An antibody Fv against the small subunit of acetolactate synthase II

The target is the small subunit of acetolactate synthase isozyme II (AHAS-II) from Gammaproteobacteria, part of an enzyme of branched-chain amino acid synthesis.

Target sequence: MQRYDLTLKAEKRPETLERILRVVRHRGFEVLTLNAQNCGNQFEITLSVQSERAIELLTYQLSKLIDVTVIE

Starting antibody Fv: VH: QVQLVQSGAEVKKPGASVKVSCKASGYTFIYAYYNWMRQAPGQGLEWMGWIEPEKVLTKYADKFQGRVTFTLDTSISTAYMELSRLRSDDTAVYYCARRVLSTSYFDYWGQGTLVTVSS VL: DVVMTQSPLSLPVTLGQPASISCRSSQSLPEYVLKRKFHWYLQKPGQSPQLLIYKVSNRASGVPDRFSGSGSGTDFTLKISRVEAEDVGVYYCMQGSNFTWTFGQGTKLEIK

Predicted complex (target, then binder):
């Protein structure tokens, strides 16, 4: 079991946060913490997640979301 | 085995452009961002920016904005850095390095490409 | 932008003795950010930089346990408990901030 911290920038749309969390759940990652802050026209989102699965299964799928512009 | 292999040394005149390639192997190319650094002779490391392969988004350090362009060719797992309007103080070794998306560090670096700008 | 200031810039050390390199950030960051964003690299003579310590205190693969890292607030330290000949090179700290990266000036370690 591994824990990961991710920081994302995403464009603000009504469904953006829900879509991100749906991907996290669908890829089999448990959310430990979530913080989202408005930064102009974008969200800055900090996620702590854990799973037995490889983090690339999550980060690649997040990078495909039209709203997500940067992952760290 | 993860490897980043850069194109060979270049000699350029002031005002020209240079394009350096960085070919990745041993991992899935699209799972990483590609960062570029340079190091002038006898000097420290300087971050130039990054490109990400999914949306082809870029970030350039302010010093290089307007002169540097990053591109990719995912079909051959290769990242490119092009620096235009070269000056003698652009003489440096240029490095590519990967950042896996869940990290904030560069775990593998290319061997470096010496670019010499002389009149 | 963040400025990373290393001290000393030149570090001659007797073989077998300890060495310590400091790095100070111009920007204060919360501890949880520091744990993700501060790293050390070693560039041996004639080589590319290689990751040495990531996330303040974690040794990269293959790095001997005589290397250790620590820090809090704006102050970070790399220590070598007993310097060996293979440790010669230039040590760089690096910090990420707002999806940009900044290196310190480098500390040249050499055997005297």
């Amino acid at each position: 079991m591994q824990r990961y911290d991710l920081t994302l920038k995403a464009e603000k749309r009504p469904e953006t946060l829900e879509r991100i969390l749906r991907v996290v759940r669908h890829r089999g990652f448990e959310v430990l913490t979530l913080n989202a802050q408005n930064c102009g026209n974008q969200f800055e989102i900090t996620l702590s997640v854990q799973s037995e699965r490889a983090i690339e299964l999550l980060t690649y799928q997040l990078s495909k979301l039209i709203d997500v512009t940067v992952i760290e | 085995q993860v490897q980043l292999v850069q194109s060979g040394a270049e000699v350029k005149k002031p005002g020209a452009s240079v394009k350096v390639s960085c070919k990745a192997s041993g991992y899935t190319f699209i799972y990483a961002y590609y960062n570029w650094m340079r190091q002038a002779p006898g000097q420290g490391l300087e971050w130039m920016g990054w490109i990400e392969p999914e949306k082809v988004l870029t970030k350039y350090a302010d010093k290089f904005q307007g002169r540097v362009t990053f591109t990719l060719d995912t079909s051959i797992s290769t990242a490119y850095m092009e620096l235009s309007r070269l000056r003698s103080d652009d003489t440096a070794v240029y490095y590519c390095a990967r950042r896996v998306l869940s990290t904030s560090y560069f775990d593998y670096w290319g061997q470096g490409t010496l670019v010499t700008v002389s009149s | 932008d963040v400025v990373m200031t290393q001290s000393p810039l030149s570090l001659p050390v007797t073989l077998g003795q300890p060495a310590s390199i400091s790095c100070r950030s111009s920007q204060s960051l919360p501890e949880y950010v520091l744990k993700r964003k501060f790293h050390w690299y070693l560039q041996k003579p004639g080589q590319s930089p290689q990751l040495l310590i990531y996330k303040v205190s974690n040794r990269a693969s293959g790095v001997p346990d005589r290397f250790s890292g620590s820090g809090s607030g704006t102050d970070f330290t790399l220590k070598i408990s007993r310097v060996e000949a293979e440790d010669v090179g230039v040590y760089y700290c690096m910090q990420g901030s707002n999806f940009t990266w900044t290196f310190g000036q480098g500390t040249k370690l050499e055997i005297k």

The site on the target combines a helical stretch from Ile55 to Lys64, the loop after it, and strands carrying Thr7, Lys9 and Thr69 to Glu72. Binder residues are marked HC (heavy chain) or LC (light chain), and unmarked residues are the target's. Numbering is sequential along each chain. All structures and binding effects here are computed estimates that only experiments could confirm.

Step 1. Q: Is HC Ile30→Val + HC Ser104→His + LC Lys37→Asn favourable or unfavourable for binding? A: Unfavourable, by prediction, so the starting design remains the current lead. Before the edits, HC Ile30 in CDR-H1 rests against Tyr60, HC Ser104 in CDR-H3 touches Glu72, and LC Lys37 in CDR-L1 forms a salt bridge with that glutamate. The variant cannot be placed reliably on the target. Losing the charge pair may matter, but the edits cannot be judged separately.

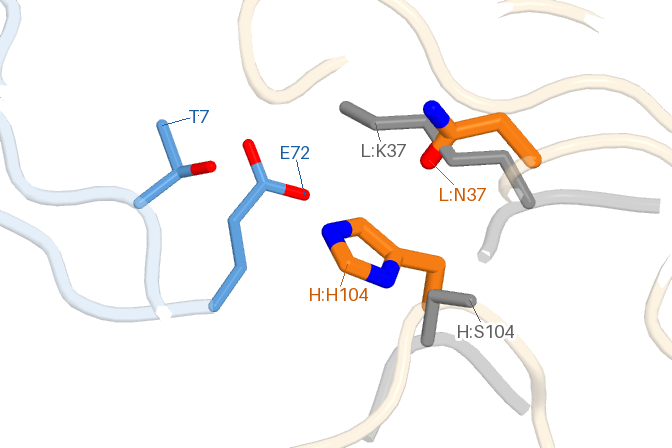
HC Ser104→His and LC Lys37→Asn near target Thr7 and Glu72, with old side chains gray, new ones orange and target residues blue. Dashes in these pictures mark polar contacts in a single prediction; a bond that most other predictions lack is treated as absent in the text.

Step 2. Q: Will the target be bound less tightly after HC Glu54→Gln? A: No, about equally tightly in the prediction. This CDR-H2 side chain trades contact with Lys64 for contact with Tyr60 and Ser63. Its negative charge apparently brings little net benefit, even beside a lysine. The edit is not kept.

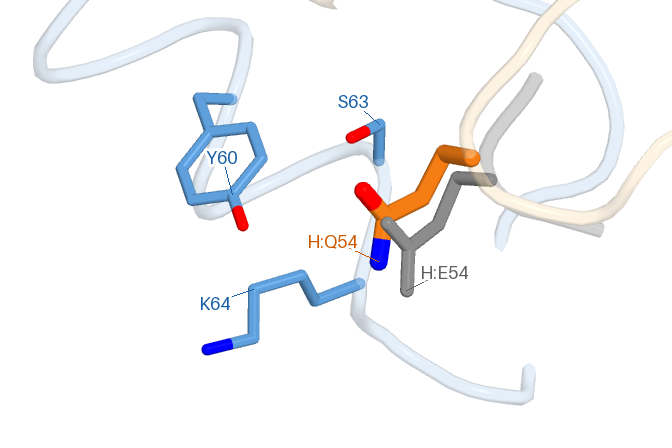
HC Glu54→Gln beside target Tyr60, Ser63 and Lys64.

Step 3. Q: Does the HC Tyr33→Met variant retain less affinity than the current lead? A: Yes, it is predicted to retain less, and it is dropped. The CDR-H1 tyrosine lies against Val70 and hydrogen-bonds to the backbone of Ile71. Methionine has neither the ring nor the hydroxyl, a plausible cause, although the modelled complex is too uncertain to show its contacts.

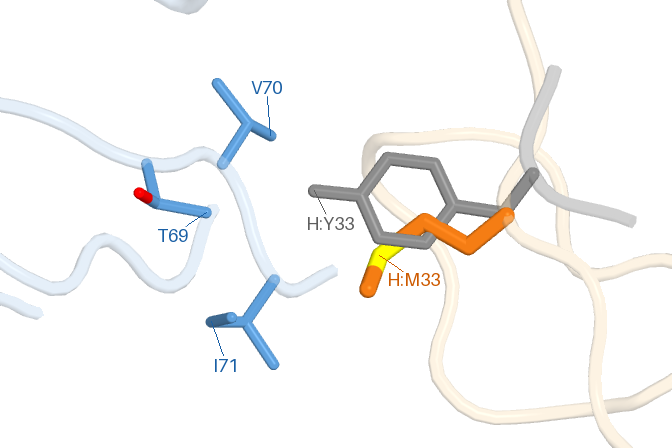
HC Tyr33→Met with target Thr69, Val70 and Ile71.

Step 4. Q: Does HC Glu54→Val + LC Val33→Leu + LC Gly96→Ser leave affinity unchanged? A: No, predicted affinity increases greatly, and this variant becomes the current lead. HC Val54 nestles against Tyr60, Ser63 and Lys64, where glutamate meets only the lysine. Neither light-chain position has a steady contact beforehand. Now LC Leu33 in CDR-L1 grazes Thr7 and Thr46, and LC Ser96 in CDR-L3 hydrogen-bonds to Glu72. LC Trp101 also reaches Glu72, while HC Lys55 leaves Ile66. Closer packing on the helix and the new hydroxyl may both help, but their shares are unknown.

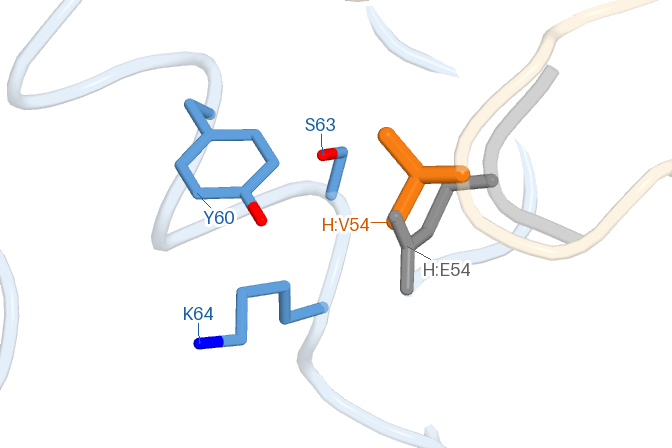
HC Glu54→Val beside target Tyr60, Ser63 and Lys64.

Step 5. Q: A basic question: what does HC Val100→Leu do to affinity? A: It raises the computed affinity, and the edit joins the current lead. Both side chains at this CDR-H3 position merely brush Glu56, so the contacts do not explain the gain.

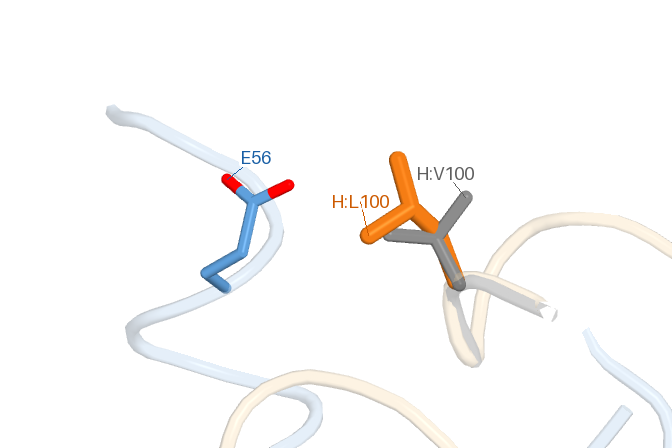
HC Val100→Leu near target Glu56.

Step 6. Q: Which label fits HC Glu52→Tyr + HC Val54→Leu + LC Leu33→Ile: beneficial, detrimental or neutral? A: Strongly detrimental to predicted binding, so none is kept. HC Tyr52 in CDR-H2 gains a contact with Val70, but HC Leu54 holds only Ser63, and LC Ile33 loses the faint touch on Thr46. CDR-H1 gives up contacts with Glu56, Tyr60 and Val70, although CDR-L3 gains some with Lys9 and Ile71. Added bulk in CDR-H2 may displace the neighbouring loop.

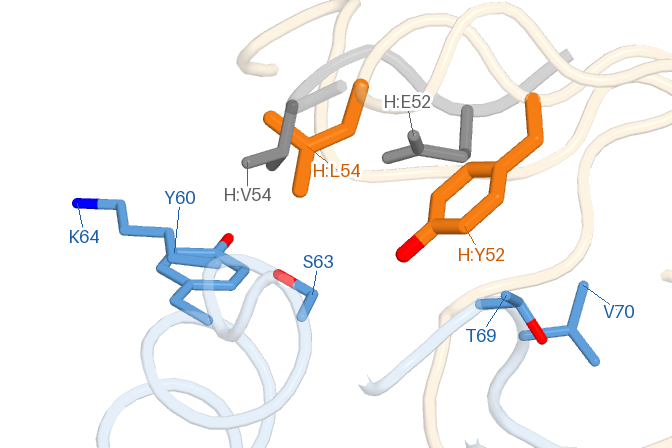
HC Val54→Leu and HC Glu52→Tyr with target Tyr60, Ser63, Lys64, Thr69 and Val70.

Step 7. Q: Is LC Phe99→Met favourable or unfavourable for binding? A: Highly unfavourable, as modelled, and the current lead stands. This CDR-L3 phenylalanine spans Thr7, Leu8, Lys9, Val70 and Glu72. Methionine keeps only Val70 and Glu72, and HC Tyr33 slips off Val70. New contacts elsewhere with Lys9 and Lys64 do not compensate. A broad, rigid ring seems to bridge the strands in a way that a flexible chain cannot.

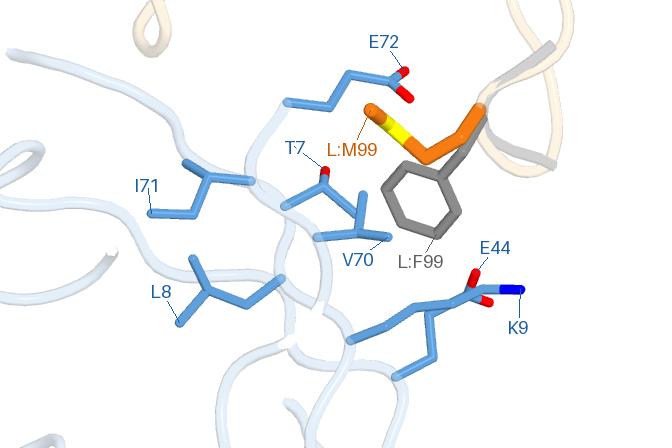
LC Phe99→Met among target Thr7, Leu8, Lys9, Val70 and Glu72.

Step 8. Q: Will the target be bound less tightly after HC Leu100→Tyr? A: Yes, less tightly by prediction, so leucine stays. Tyrosine presses against Glu56 and hydrogen-bonds to it, where leucine hardly reaches, but neighbouring HC Leu101 loses Ile71. The new bond, which must compete with water, may be worth less than the lost hydrophobic contact.

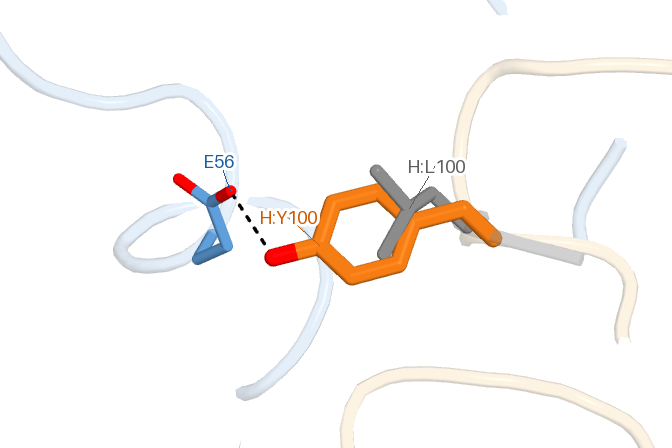
HC Leu100→Tyr near target Glu56.

Step 9. Q: Does the HC Arg99→Lys variant retain less affinity than the current lead? A: Yes, it is expected to retain far less, and arginine stays. Both residues hydrogen-bond from CDR-H3 to the Ile71 backbone, but only arginine also lies against Glu72. HC Ser104 loses that glutamate too. Since the charge is unchanged, the reach and flat guanidinium group of arginine probably make the difference.

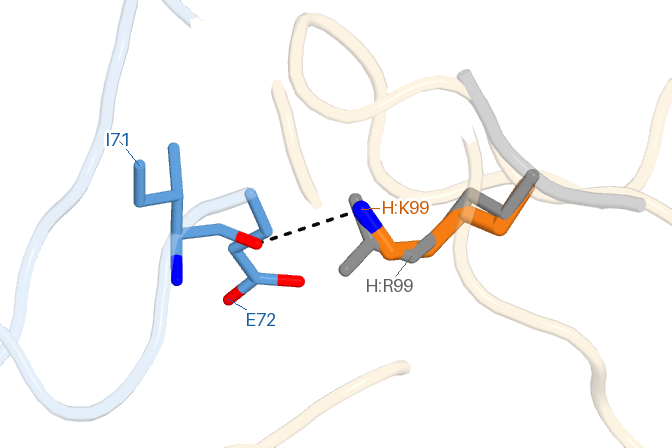
HC Arg99→Lys beside target Ile71 and Glu72.

Step 10. Q: Does LC Phe99→Leu leave affinity unchanged? A: No, predicted affinity drops sharply, and the edit is discarded. Like methionine, leucine keeps Val70 and Glu72 but misses Thr7, Leu8 and Lys9. HC Tyr33 loses both Val70 and its bond to Ile71, and LC Trp101 parts from Glu72. Hydrophobic character alone appears insufficient here.

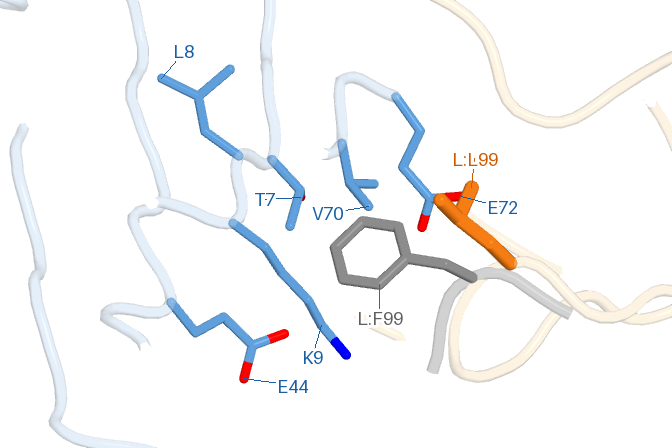
LC Phe99→Leu among target Thr7, Leu8, Lys9, Val70 and Glu72.

Step 11. Q: Put simply, what does LC Trp101→Tyr do to affinity? A: It raises the predicted affinity, and the variant becomes the current lead. Tryptophan at this CDR-L3 position only leans on Glu72, whereas tyrosine hydrogen-bonds to it. LC Lys37 and LC Asn98 gain hydrogen bonds to Thr7 and Lys9 respectively, and HC Lys55 meets Lys64. A smaller ring tipped with a hydroxyl probably suits the carboxylate better.

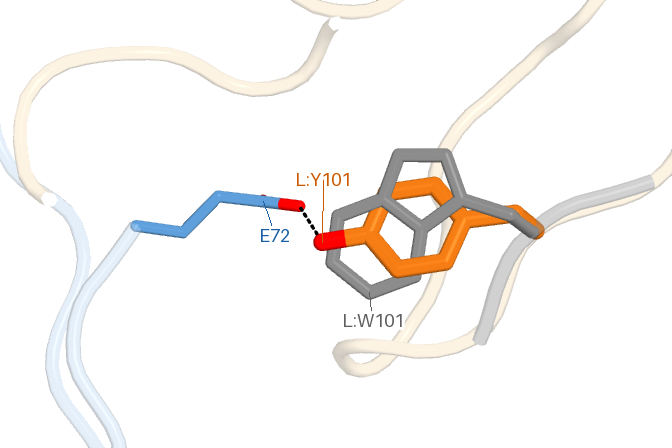
LC Trp101→Tyr beside target Glu72.

Step 12. Q: Which label fits HC Ile30→Trp + LC Phe99→Thr + LC Tyr101→Asn: beneficial, detrimental or neutral? A: Detrimental, with a large computed loss, so the current lead is unchanged. HC Trp30 still touches Tyr60, but LC Thr99 keeps only Val70, and LC Asn101 has no steady partner. Heavy-chain contacts with Lys64, Val70 and Glu72 also go, though LC Arg36 gains a bond to Thr7. Removing both CDR-L3 rings is a likely cause, in keeping with steps 7 and 10.

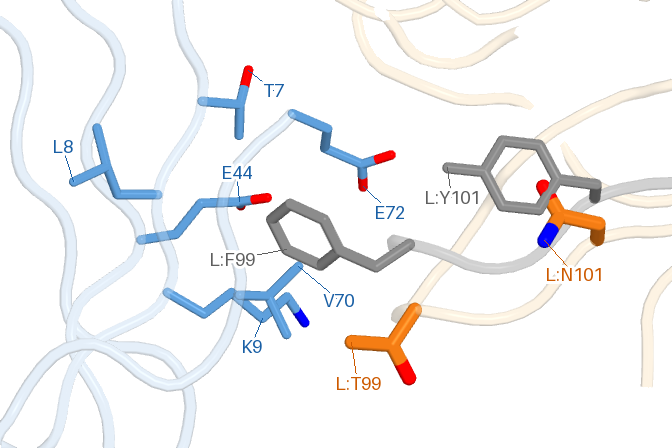
LC Phe99→Thr and LC Tyr101→Asn with target Thr7, Leu8, Lys9, Val70 and Glu72.

Step 13. Q: Is HC Leu57→Tyr favourable or unfavourable for binding? A: Neither; it looks about neutral in the prediction. Either side chain sits against Thr69 from CDR-H2, suggesting room for a ring but little reward for it. Leucine is retained.

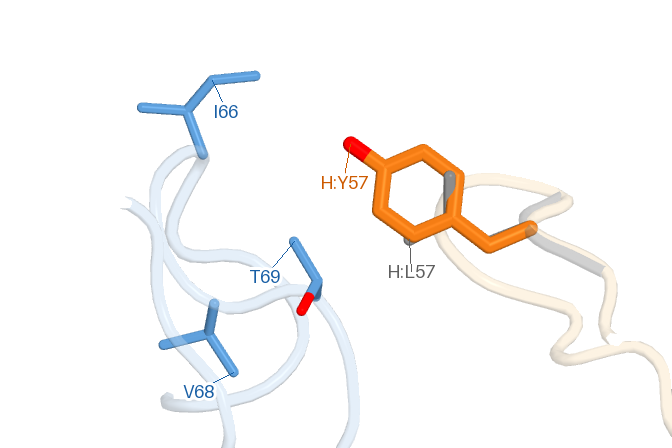
HC Leu57→Tyr near target Ile66, Val68 and Thr69.

Step 14. Q: Will the target be bound less tightly after HC Ser104→Asn + LC Asn98→Tyr + LC Tyr101→Ser? A: Yes, far less tightly, as modelled, and the edits are dropped. HC Asn104 still meets Glu72. In CDR-L3, LC Tyr98 swaps the hydrogen bond to Lys9 for a glancing touch on Glu44, and LC Ser101 loses the bond to Glu72. Heavy-chain contacts with Lys64 and Ile71 also disappear. These losses seem to outweigh any relief from LC Arg36 no longer sitting near the like-charged Arg3.

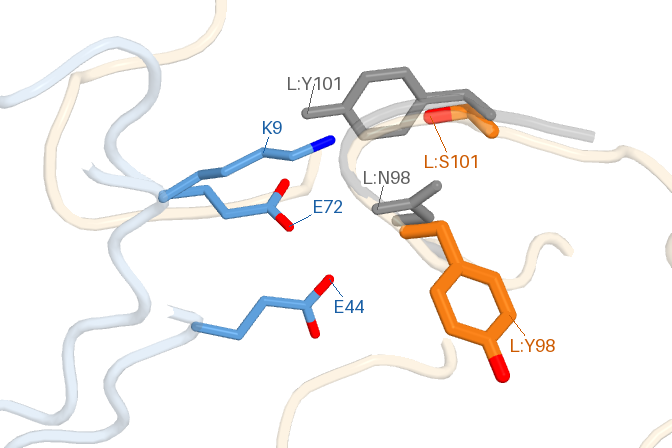
LC Asn98→Tyr and LC Tyr101→Ser with target Lys9, Glu44 and Glu72.

Step 15. Q: Does the HC Val54→His variant retain less affinity than the current lead? A: Yes, its predicted affinity is lower, so valine stays. Histidine keeps Tyr60 and hydrogen-bonds to Ser63, but both it and HC Lys55 lose Lys64. A compact nonpolar group may fit this patch better than a larger polar one.

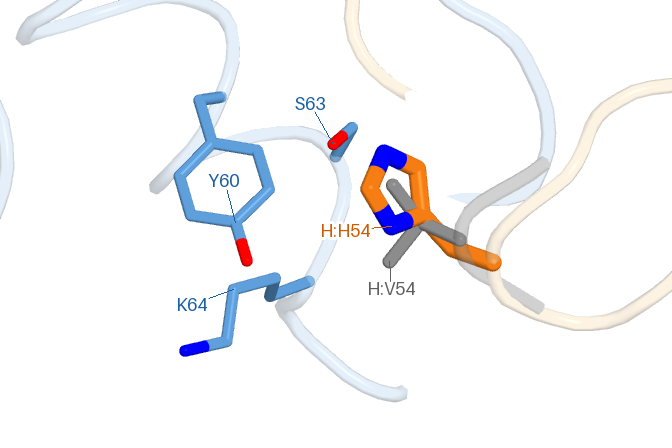
HC Val54→His beside target Tyr60, Ser63 and Lys64.

The best design overall comes from step 11 and is predicted to bind far better than the start, with a confidently modelled interface. It carries HC Glu54→Val + HC Val100→Leu + LC Val33→Leu + LC Gly96→Ser + LC Trp101→Tyr.

Final sequence: VH: QVQLVQSGAEVKKPGASVKVSCKASGYTFIYAYYNWMRQAPGQGLEWMGWIEPVKVLTKYADKFQGRVTFTLDTSISTAYMELSRLRSDDTAVYYCARRLLSTSYFDYWGQGTLVTVSS VL: DVVMTQSPLSLPVTLGQPASISCRSSQSLPEYLLKRKFHWYLQKPGQSPQLLIYKVSNRASGVPDRFSGSGSGTDFTLKISRVEAEDVGVYYCMQSSNFTYTFGQGTKLEIK

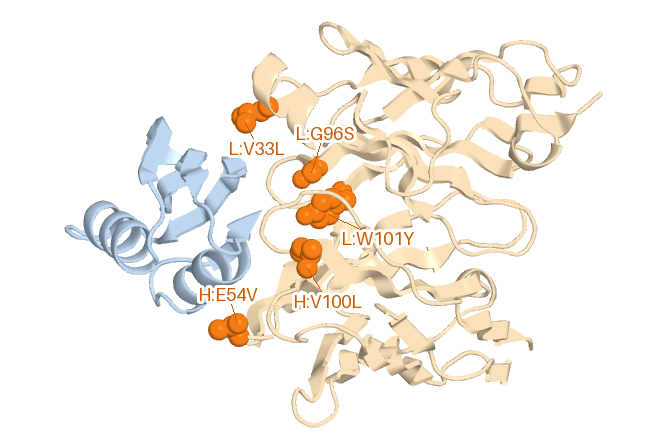
The final complex, with the target pale blue, the binder pale orange and side chains that differ from the start as orange spheres.

What, then, does this target want? On its strands, the predictions favour an aromatic ring, LC Phe99, reaching from Thr7 and Lys9 across to Val70, with HC Tyr33 and HC Arg99 bonding to the Ile71 backbone. Around Glu72 they favour positive charges and hydrogen-bond donors: HC Arg99 and LC Tyr101, and probably LC Lys37 and LC Ser96, which are tested only alongside other edits.

By the helix, they favour a compact valine at HC 54 and leucine over valine or tyrosine at HC 100, while HC 57 accepts leucine or tyrosine. They argue against removing the CDR-L3 rings, replacing HC Arg99 even with lysine, crowding HC 52 and 54, and adding a hydrogen bond at the expense of neighbouring packing.